Scientist: The target is the bacterial immunity protein Imm1: MDNKKIVDKIVLCGSNAYEKKYYFNKDFDKIPEQVKEDLHIMCVLFTEEVGGIFLIAFDEDGIPIIQTDSDENDFYYDEVSAGLLVKEVQKNKRELFEALTLYYRVFILKEDPAKILAEVEGTRDE

The starting minibinder is: SEAAREEEEALEKLEALIRYVEAGIEATTDGGIKQFYQQILDALIAYRKAQIERMEINRRLAGQ

Computed backbone of the complex, before any changes:
């Protein structure tokens, strides 16, 4: 029962309102400073607005995903509001998330450019 | 040859990806995201240069 966590996900960054801490994965330290600052602000503003824990991680395909969590005893955490705010962040930061996907595929996955192009354009029309 | 055709197709796709990133730079108004795309573009251009150099070396070895 000890490994139910998603072990293949790479966490990029996150904010924890309970501990008032921000985490940034040093493996991504080479991305532009403006982008790191935007990520920092986004994470902290999210948890200031709804509380809890906010993480950005990459899935197996290199797509940035937002994960939220709360303490079991946090009766003030509104999961509906958190979910709506996640959708708003994804919409407002679409360009940033697209750039993160491409960066991850190029620098972390080191995928063949042909594969990256196909993933960015999606599947060919059937 | 098959290998030469495959290398040419791979280079064509790499150049298409480069154009995709260049379009992203032009479309983006956020300076930080432009820098992000530029970093990616620089890496892809370096990759293209290395691929062309490998293709040249392979042609010289095959011609010898």
């Amino acid at each position: 029962m000890d490994n139910k966590k998603i072990v293949d996900k790479i966490v990029l960054c996150g904010s924890n309102a309970y501990e008032k801490k921000y985490y940034f994965n040093k493996d991504f330290d080479k991305i532009p400073e403006q982008v790191k600052e935007d990520l920092h602000i986004m994470c902290v503003l999210f948890t200031e607005e709804v509380g809890g824990i906010f993480l950005i991680a990459f899935d197996e395909d290199g797509i940035p995903i937002i994960q939220t969590d709360s303490d079991e005893n946090d009766f003030y955490y509104d999961e509906v509001s958190a979910g709506l705010l996640v959708k708003e962040v994804q919409k407002n930061k679409r360009e940033l998330f697209e750039a993160l996907t491409l960066y991850y595929r190029v620098f972390i996955l080191k995928e063949d450019p042909a594969k990256i192009l196909a993933e960015v354009e999606g599947t060919r029309d059937e | 040859s098959e290998a030469a055709r495959e290398e040419e197709e791979a280079l064509e796709k790499l150049e298409a990806l480069i154009r995709y990133v260049e379009a992203g730079i032009e479309a983006t108004t956020d300076g930080g995201i432009k820098q992000f795309y530029q970093q990616i573009l620089d890496a892809l251009i370096a990759y293209r240069k290395a691929q062309i150099e490998r293709m040249e070396i392979n042609r010289r070895l095959a011609g010898q």

All structures and outcomes here are model predictions, untested by experiment.

Binder L17, in helix 1, rests against target P113, I116 and L117. After L17W, how well does this design bind?

Colleague: Much less well than before, the predictions say. The binder has no reliable placement on the target, perhaps because tryptophan is too bulky for the space leucine fills. The starting design remains the incumbent.

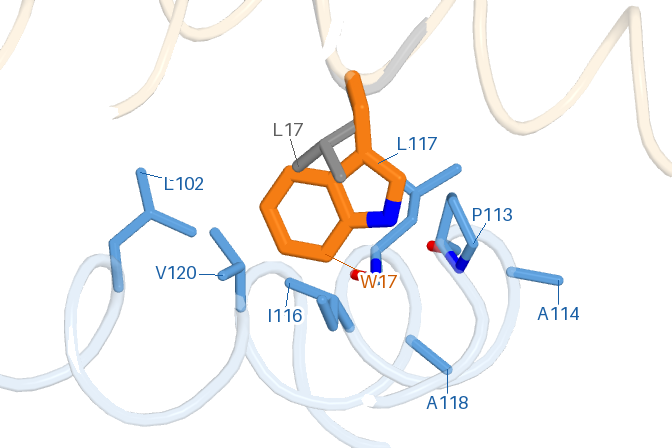
L17W is laid onto the earlier design's pose near target P113, I116 and L117, with the old side chain gray, the new one orange and target residues blue. Only one of the repeated predictions is pictured each time, with dashes for its possible hydrogen bonds; the text goes by what most predictions agree on, which may be fewer bonds.

Scientist: Binder Y20, along the same helix, touches target V120. What is the verdict on Y20I: tighter, looser or the same?

Colleague: About the same predicted binding. Isoleucine still meets target V120, which suggests that this contact needs no aromatic ring. The incumbent keeps its tyrosine.

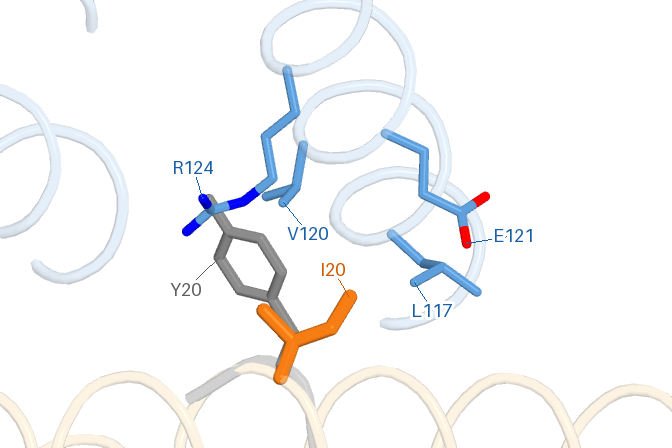
Y20I is shown with target L117, V120, E121 and R124.

Scientist: In helix 2, binder I33 lies against target E95 and L96. Should I33K go into the affinity-maturation round?

Colleague: No; it is predicted to undermine binding severely, and no dependable complex emerges. Although lysine could in principle pair with target E95, putting a charge against the hydrophobic L96 next to it probably costs more.

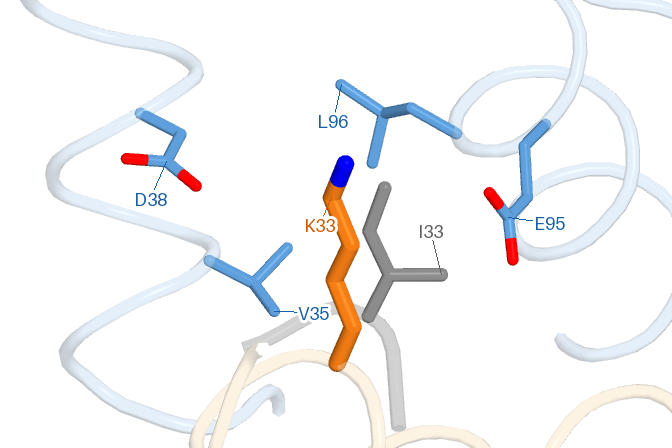
I33K is shown with target V35, D38, E95 and L96.

Scientist: Binder Q39, also in helix 2, hydrogen-bonds to the backbone of target K30. How well does the design bind after Q39H?

Colleague: Probably about as well as before, going by the prediction. Histidine keeps that bond and adds packing against target P32, Y103 and F107. Binder Y20 reaches target R124, while binder Q35 loses target P32. The added contacts bring no clear benefit, so the incumbent stands.

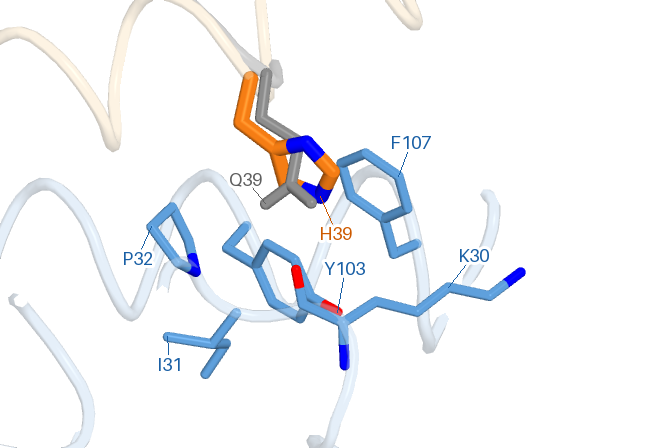
Q39H is shown with target K30, P32, Y103 and F107.

Scientist: Binder Y37 in helix 2 sits against target A99 and L102. Is binding tighter, looser or the same with Y37I?

Colleague: Much tighter, as modelled, and this design becomes the incumbent. Isoleucine itself only grazes target A99, but binder V21 now meets target L102, and binder I40 gains target V106 and F107. Removing the large ring may let the neighbouring side chains settle more closely onto the target.

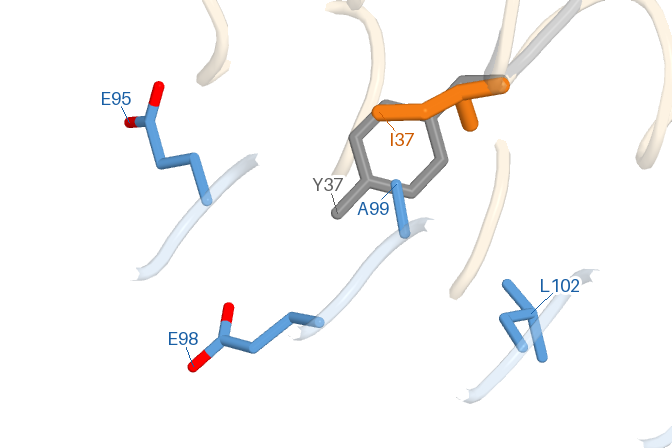
Y37I is shown with target E95, E98, A99 and L102.

Scientist: With Y37I carried forward, binder V21 in helix 1 contacts target L102. Does V21F belong in affinity maturation?

Colleague: No; predicted binding falls sharply, and the binder's position becomes uncertain. Phenylalanine may overfill the gap beside target L102 and push the surfaces apart.

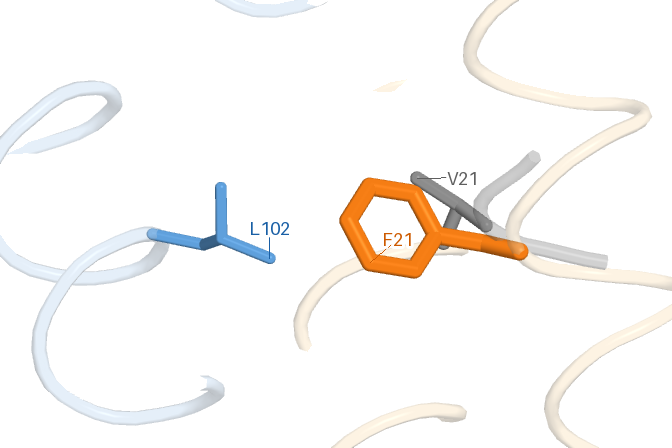
V21F is shown with target L102.

Scientist: Binder Q39 still has its hydrogen bond to the target K30 backbone. After Q39R, how well does the design bind?

Colleague: It is expected to bind far less well. There is no trustworthy bound arrangement, so contacts cannot explain the loss. Since histidine is tolerated, arginine's long reach and positive charge near target K30 are possible causes.

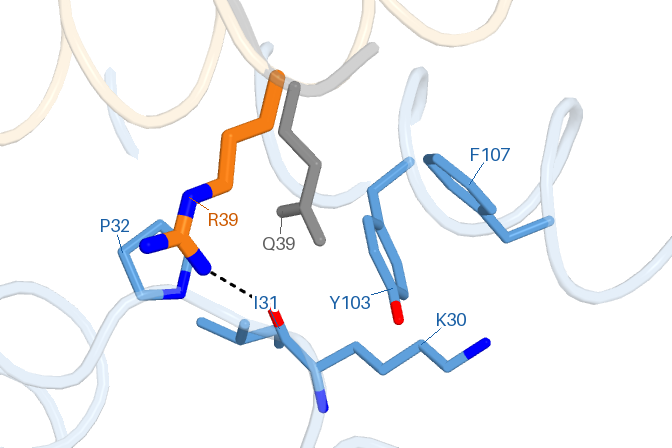
Q39R is shown with target K30, P32, Y103 and F107.

Scientist: Binder L17 nestles against target P113, I116 and L117. Your verdict on L17F: tighter, looser or the same?

Colleague: Far looser in the prediction. The ring keeps target P113 and I116 and reaches L102 and V106, but loses L117. Binder A16 also loses target L117, though binder Y20 picks it up. Binder T29 gains a hydrogen bond to target E95, and binder I37 settles against target A99. The ring seems to shift the binder into a poorer fit despite these additions.

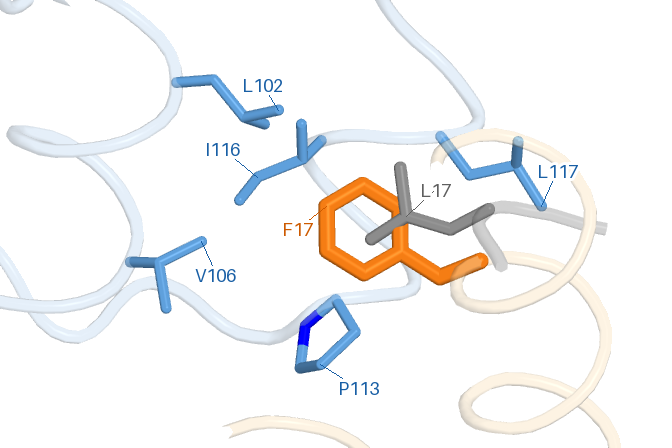
L17F is shown with target L102, V106, P113, I116 and L117.

Scientist: Binder G24 in helix 1 makes no consistent contact with the target. Should G24K go forward into affinity maturation?

Colleague: Yes; it is predicted to boost binding. Lysine lies along target E98 and forms a salt bridge with it, while binder I40 loses target F107. The charge pairing is a likely reason, and replacing glycine may also steady the helix. The incumbent now carries Y37I and G24K.

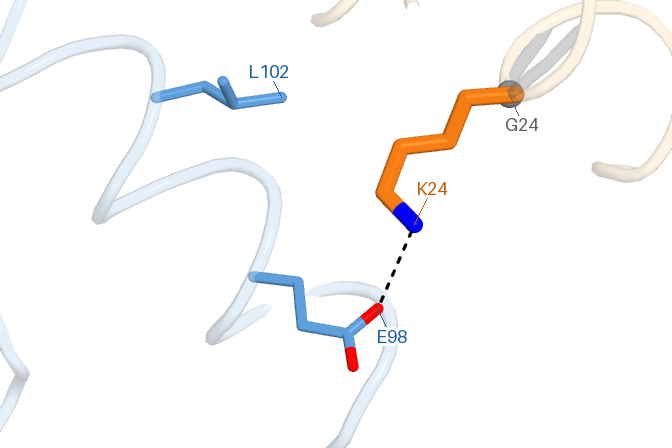
G24K is shown with target E98 and L102.

Scientist: Binder L44 in helix 2 leans on target V106. How well does the design bind with L44K?

Colleague: Much less well, by the prediction, with no settled position on the target. Leucine probably covers a hydrophobic spot where lysine's charge would be cut off from water.

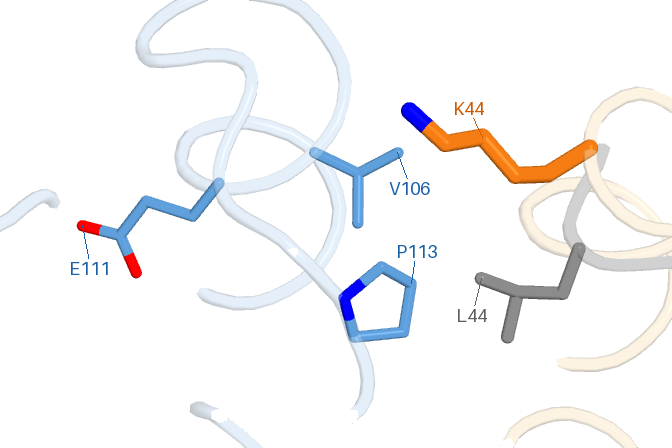
L44K is shown with target V106, E111 and P113.

Scientist: And L44R, replacing that same binder leucine against target V106: tighter, looser or the same?

Colleague: Far looser, as computed, and again without a reliable complex. Target E111 and D112 are in the vicinity, yet neither positive side chain appears to profit. That points to a need for nonpolar packing here.

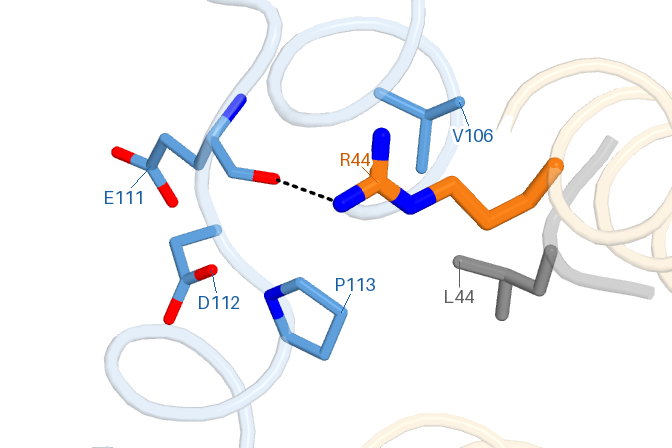
L44R is shown with target V106, E111, D112 and P113.

Scientist: Back to binder Q39 and its bond to the target K30 backbone. Should Q39F enter the affinity-maturation round?

Colleague: It is optional; predicted binding is about unchanged, and the incumbent stays. Phenylalanine trades the hydrogen bond for packing against target K30, P32, Y103 and F107. Binder T29 gains hydrogen bonding to target E95 and binder I40 regains target F107, but binder L17 and Q35 lose target L117 and P32, respectively. The gains and losses may simply cancel.

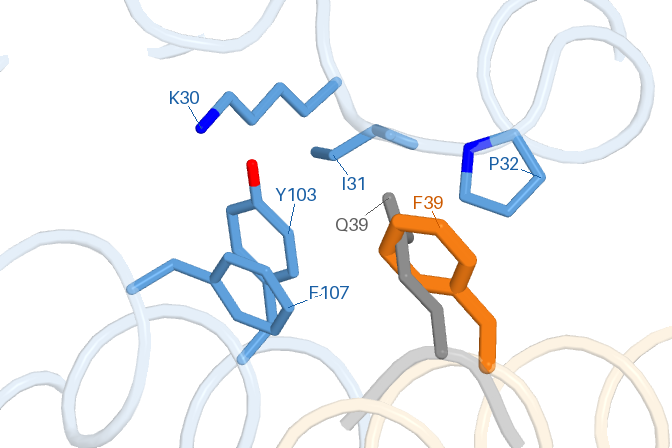
Q39F is shown with target K30, P32, Y103 and F107.

Scientist: In the incumbent, binder L17 still touches target P113, I116 and L117. With G24K now present, how well does an L17F design bind?

Colleague: Less well than the incumbent, according to the model. The ring retains leucine's partners and adds target L102 and V106. Binder Y20 gains target L117, and binder T29 hydrogen-bonds to target E95. However, binder A16, F36 and Y47 lose target L117, L96 and P113, respectively, so making room for the ring seems to disturb packing in both helices.

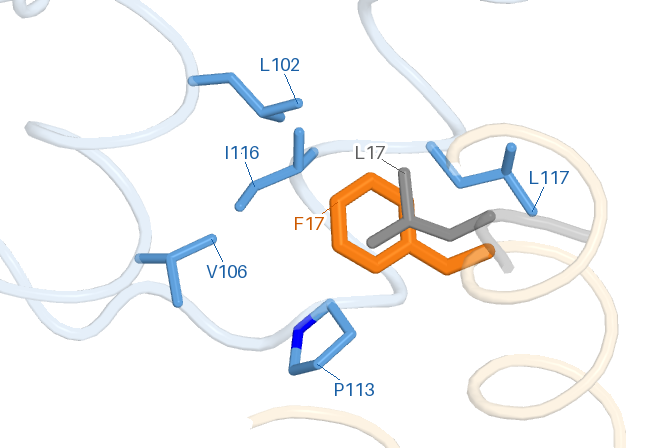
L17F is shown among target L102, V106, P113, I116 and L117.

Scientist: Binder I40 in helix 2 presses against target L102, Y103 and V106. What is the verdict on I40Y?

Colleague: Much looser binding is predicted, and the binder finds no convincing placement. Isoleucine sits in the middle of a hydrophobic patch, where there is probably little room for a larger ring with a polar hydroxyl.

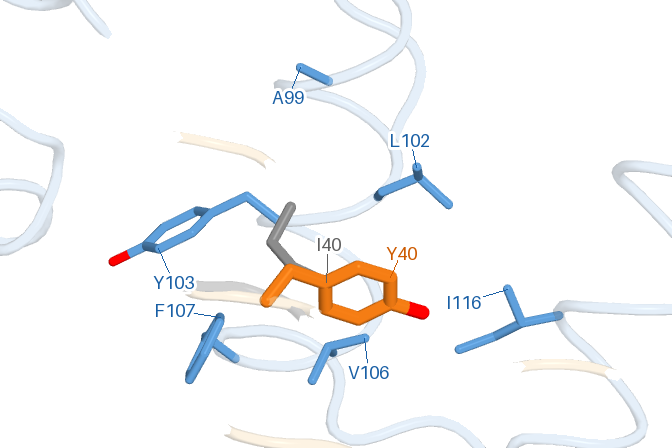
I40Y is shown with target L102, Y103, V106 and F107.

Scientist: Consider L17Y, at the binder leucine that meets target P113, I116 and L117. Should it go into affinity maturation?

Colleague: No; it is expected to weaken binding greatly. Tyrosine holds only target I116, and binder A16, Q35 and F36 lose target L117, P32 and L96, respectively. New hydrogen bonds from binder T29 and D30 to target E95 apparently cannot make up for the lost packing.

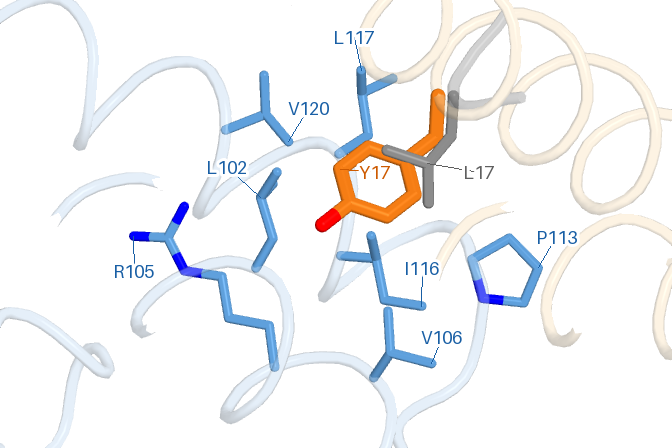
L17Y is shown with target L102, P113, I116 and L117.

Scientist: Binder T28, in the loop between the helices, just brushes target E95. After T28Y, how well does the design bind?

Colleague: Far less well, the prediction suggests. Tyrosine rests against target E95 and hydrogen-bonds to target E98, so its contacts do not explain the result. It might strain the loop or compete with binder K24 for target E98, but that is conjecture.

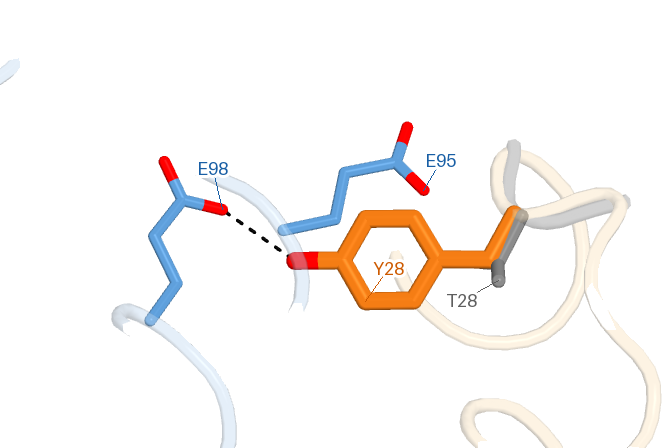
T28Y is shown with target E95 and E98.

Scientist: Binder F36 in helix 2 is surrounded by target I31, P32, V35, L96, A99, L100 and Y103. Is F36L tighter, looser or the same?

Colleague: Tighter, as predicted, so F36L joins Y37I and G24K in the incumbent. Leucine gives up target V35 and L96 but keeps the rest, and binder Q39 now lies against target P32. A smaller hydrophobic side chain may sit more comfortably in this pocket, even though it touches less of it.

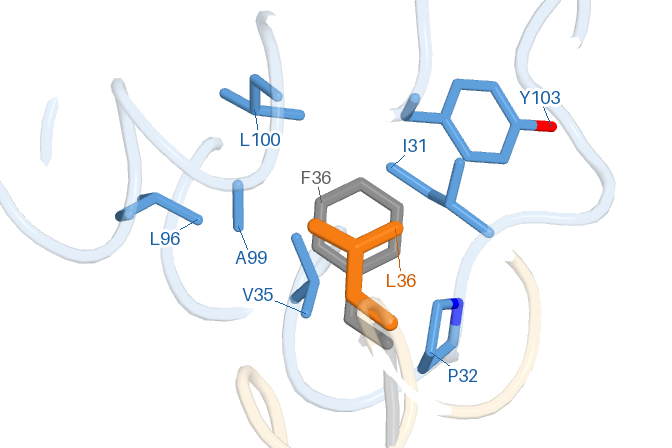
F36L is shown with target I31, P32, V35, L96, A99, L100 and Y103.

Scientist: On that incumbent, binder L17 again contacts target P113, I116 and L117. Should L17Y go into the maturation round in this setting?

Colleague: No; computed binding drops steeply. Tyrosine touches target L102, I116 and L117 but loses P113. Binder A16 also comes away from target L117, and binder Y20 from target V120. As with the other aromatic changes here, the ring probably keeps helix 1 from seating well.

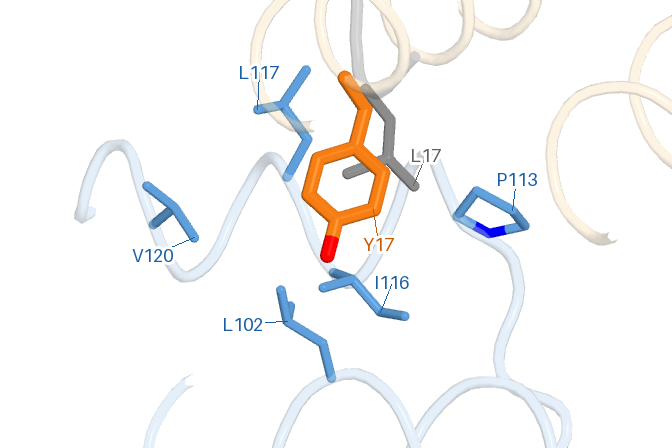
L17Y is shown with target L102, P113, I116, L117 and V120.

Scientist: Which design ranks best overall?

Colleague: The one carrying Y37I, G24K and F36L, which has a confidently modelled interface and is predicted to bind far better than the start. Its sequence is: SEAAREEEEALEKLEALIRYVEAKIEATTDGGIKQLIQQILDALIAYRKAQIERMEINRRLAGQ

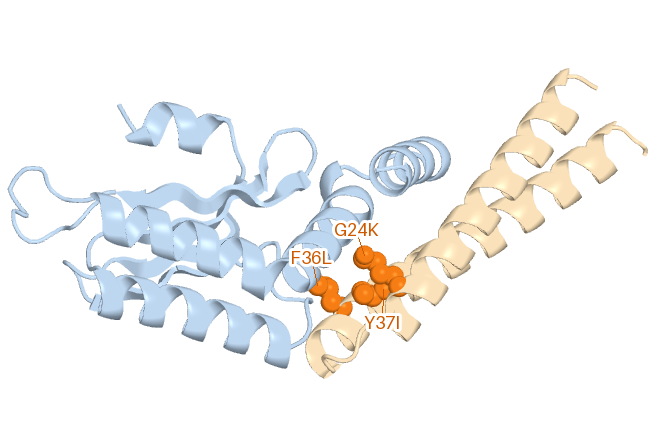
The whole final complex is shown with the target pale blue, the binder pale orange and the side chains that differ from the start as orange spheres.

Scientist: So what does Imm1 want from a binder?

Colleague: The predictions favor a hydrophobic face built from moderately sized aliphatic side chains. Binder L17 fits against target P113, I116 and L117, and binder I33 covers target L96. Binder L36 occupies the pocket formed by target I31, P32, A99, L100 and Y103, while binder I37 meets target A99 and binder I40 meets target L102 and Y103. Beside this face, they favor a lysine at binder position 24 to pair with target E98. There is some freedom at binder position 20, which accepts tyrosine or isoleucine, and at 39, which accepts glutamine, histidine or phenylalanine.

They disfavor aromatic rings at binder position 17, phenylalanine at 21, tyrosine at 28 or 40, lysine at 33, arginine at 39, and either lysine or arginine at 44. On this target, a side chain that lets its neighbours pack well tends to be favored over a larger one that merely touches more.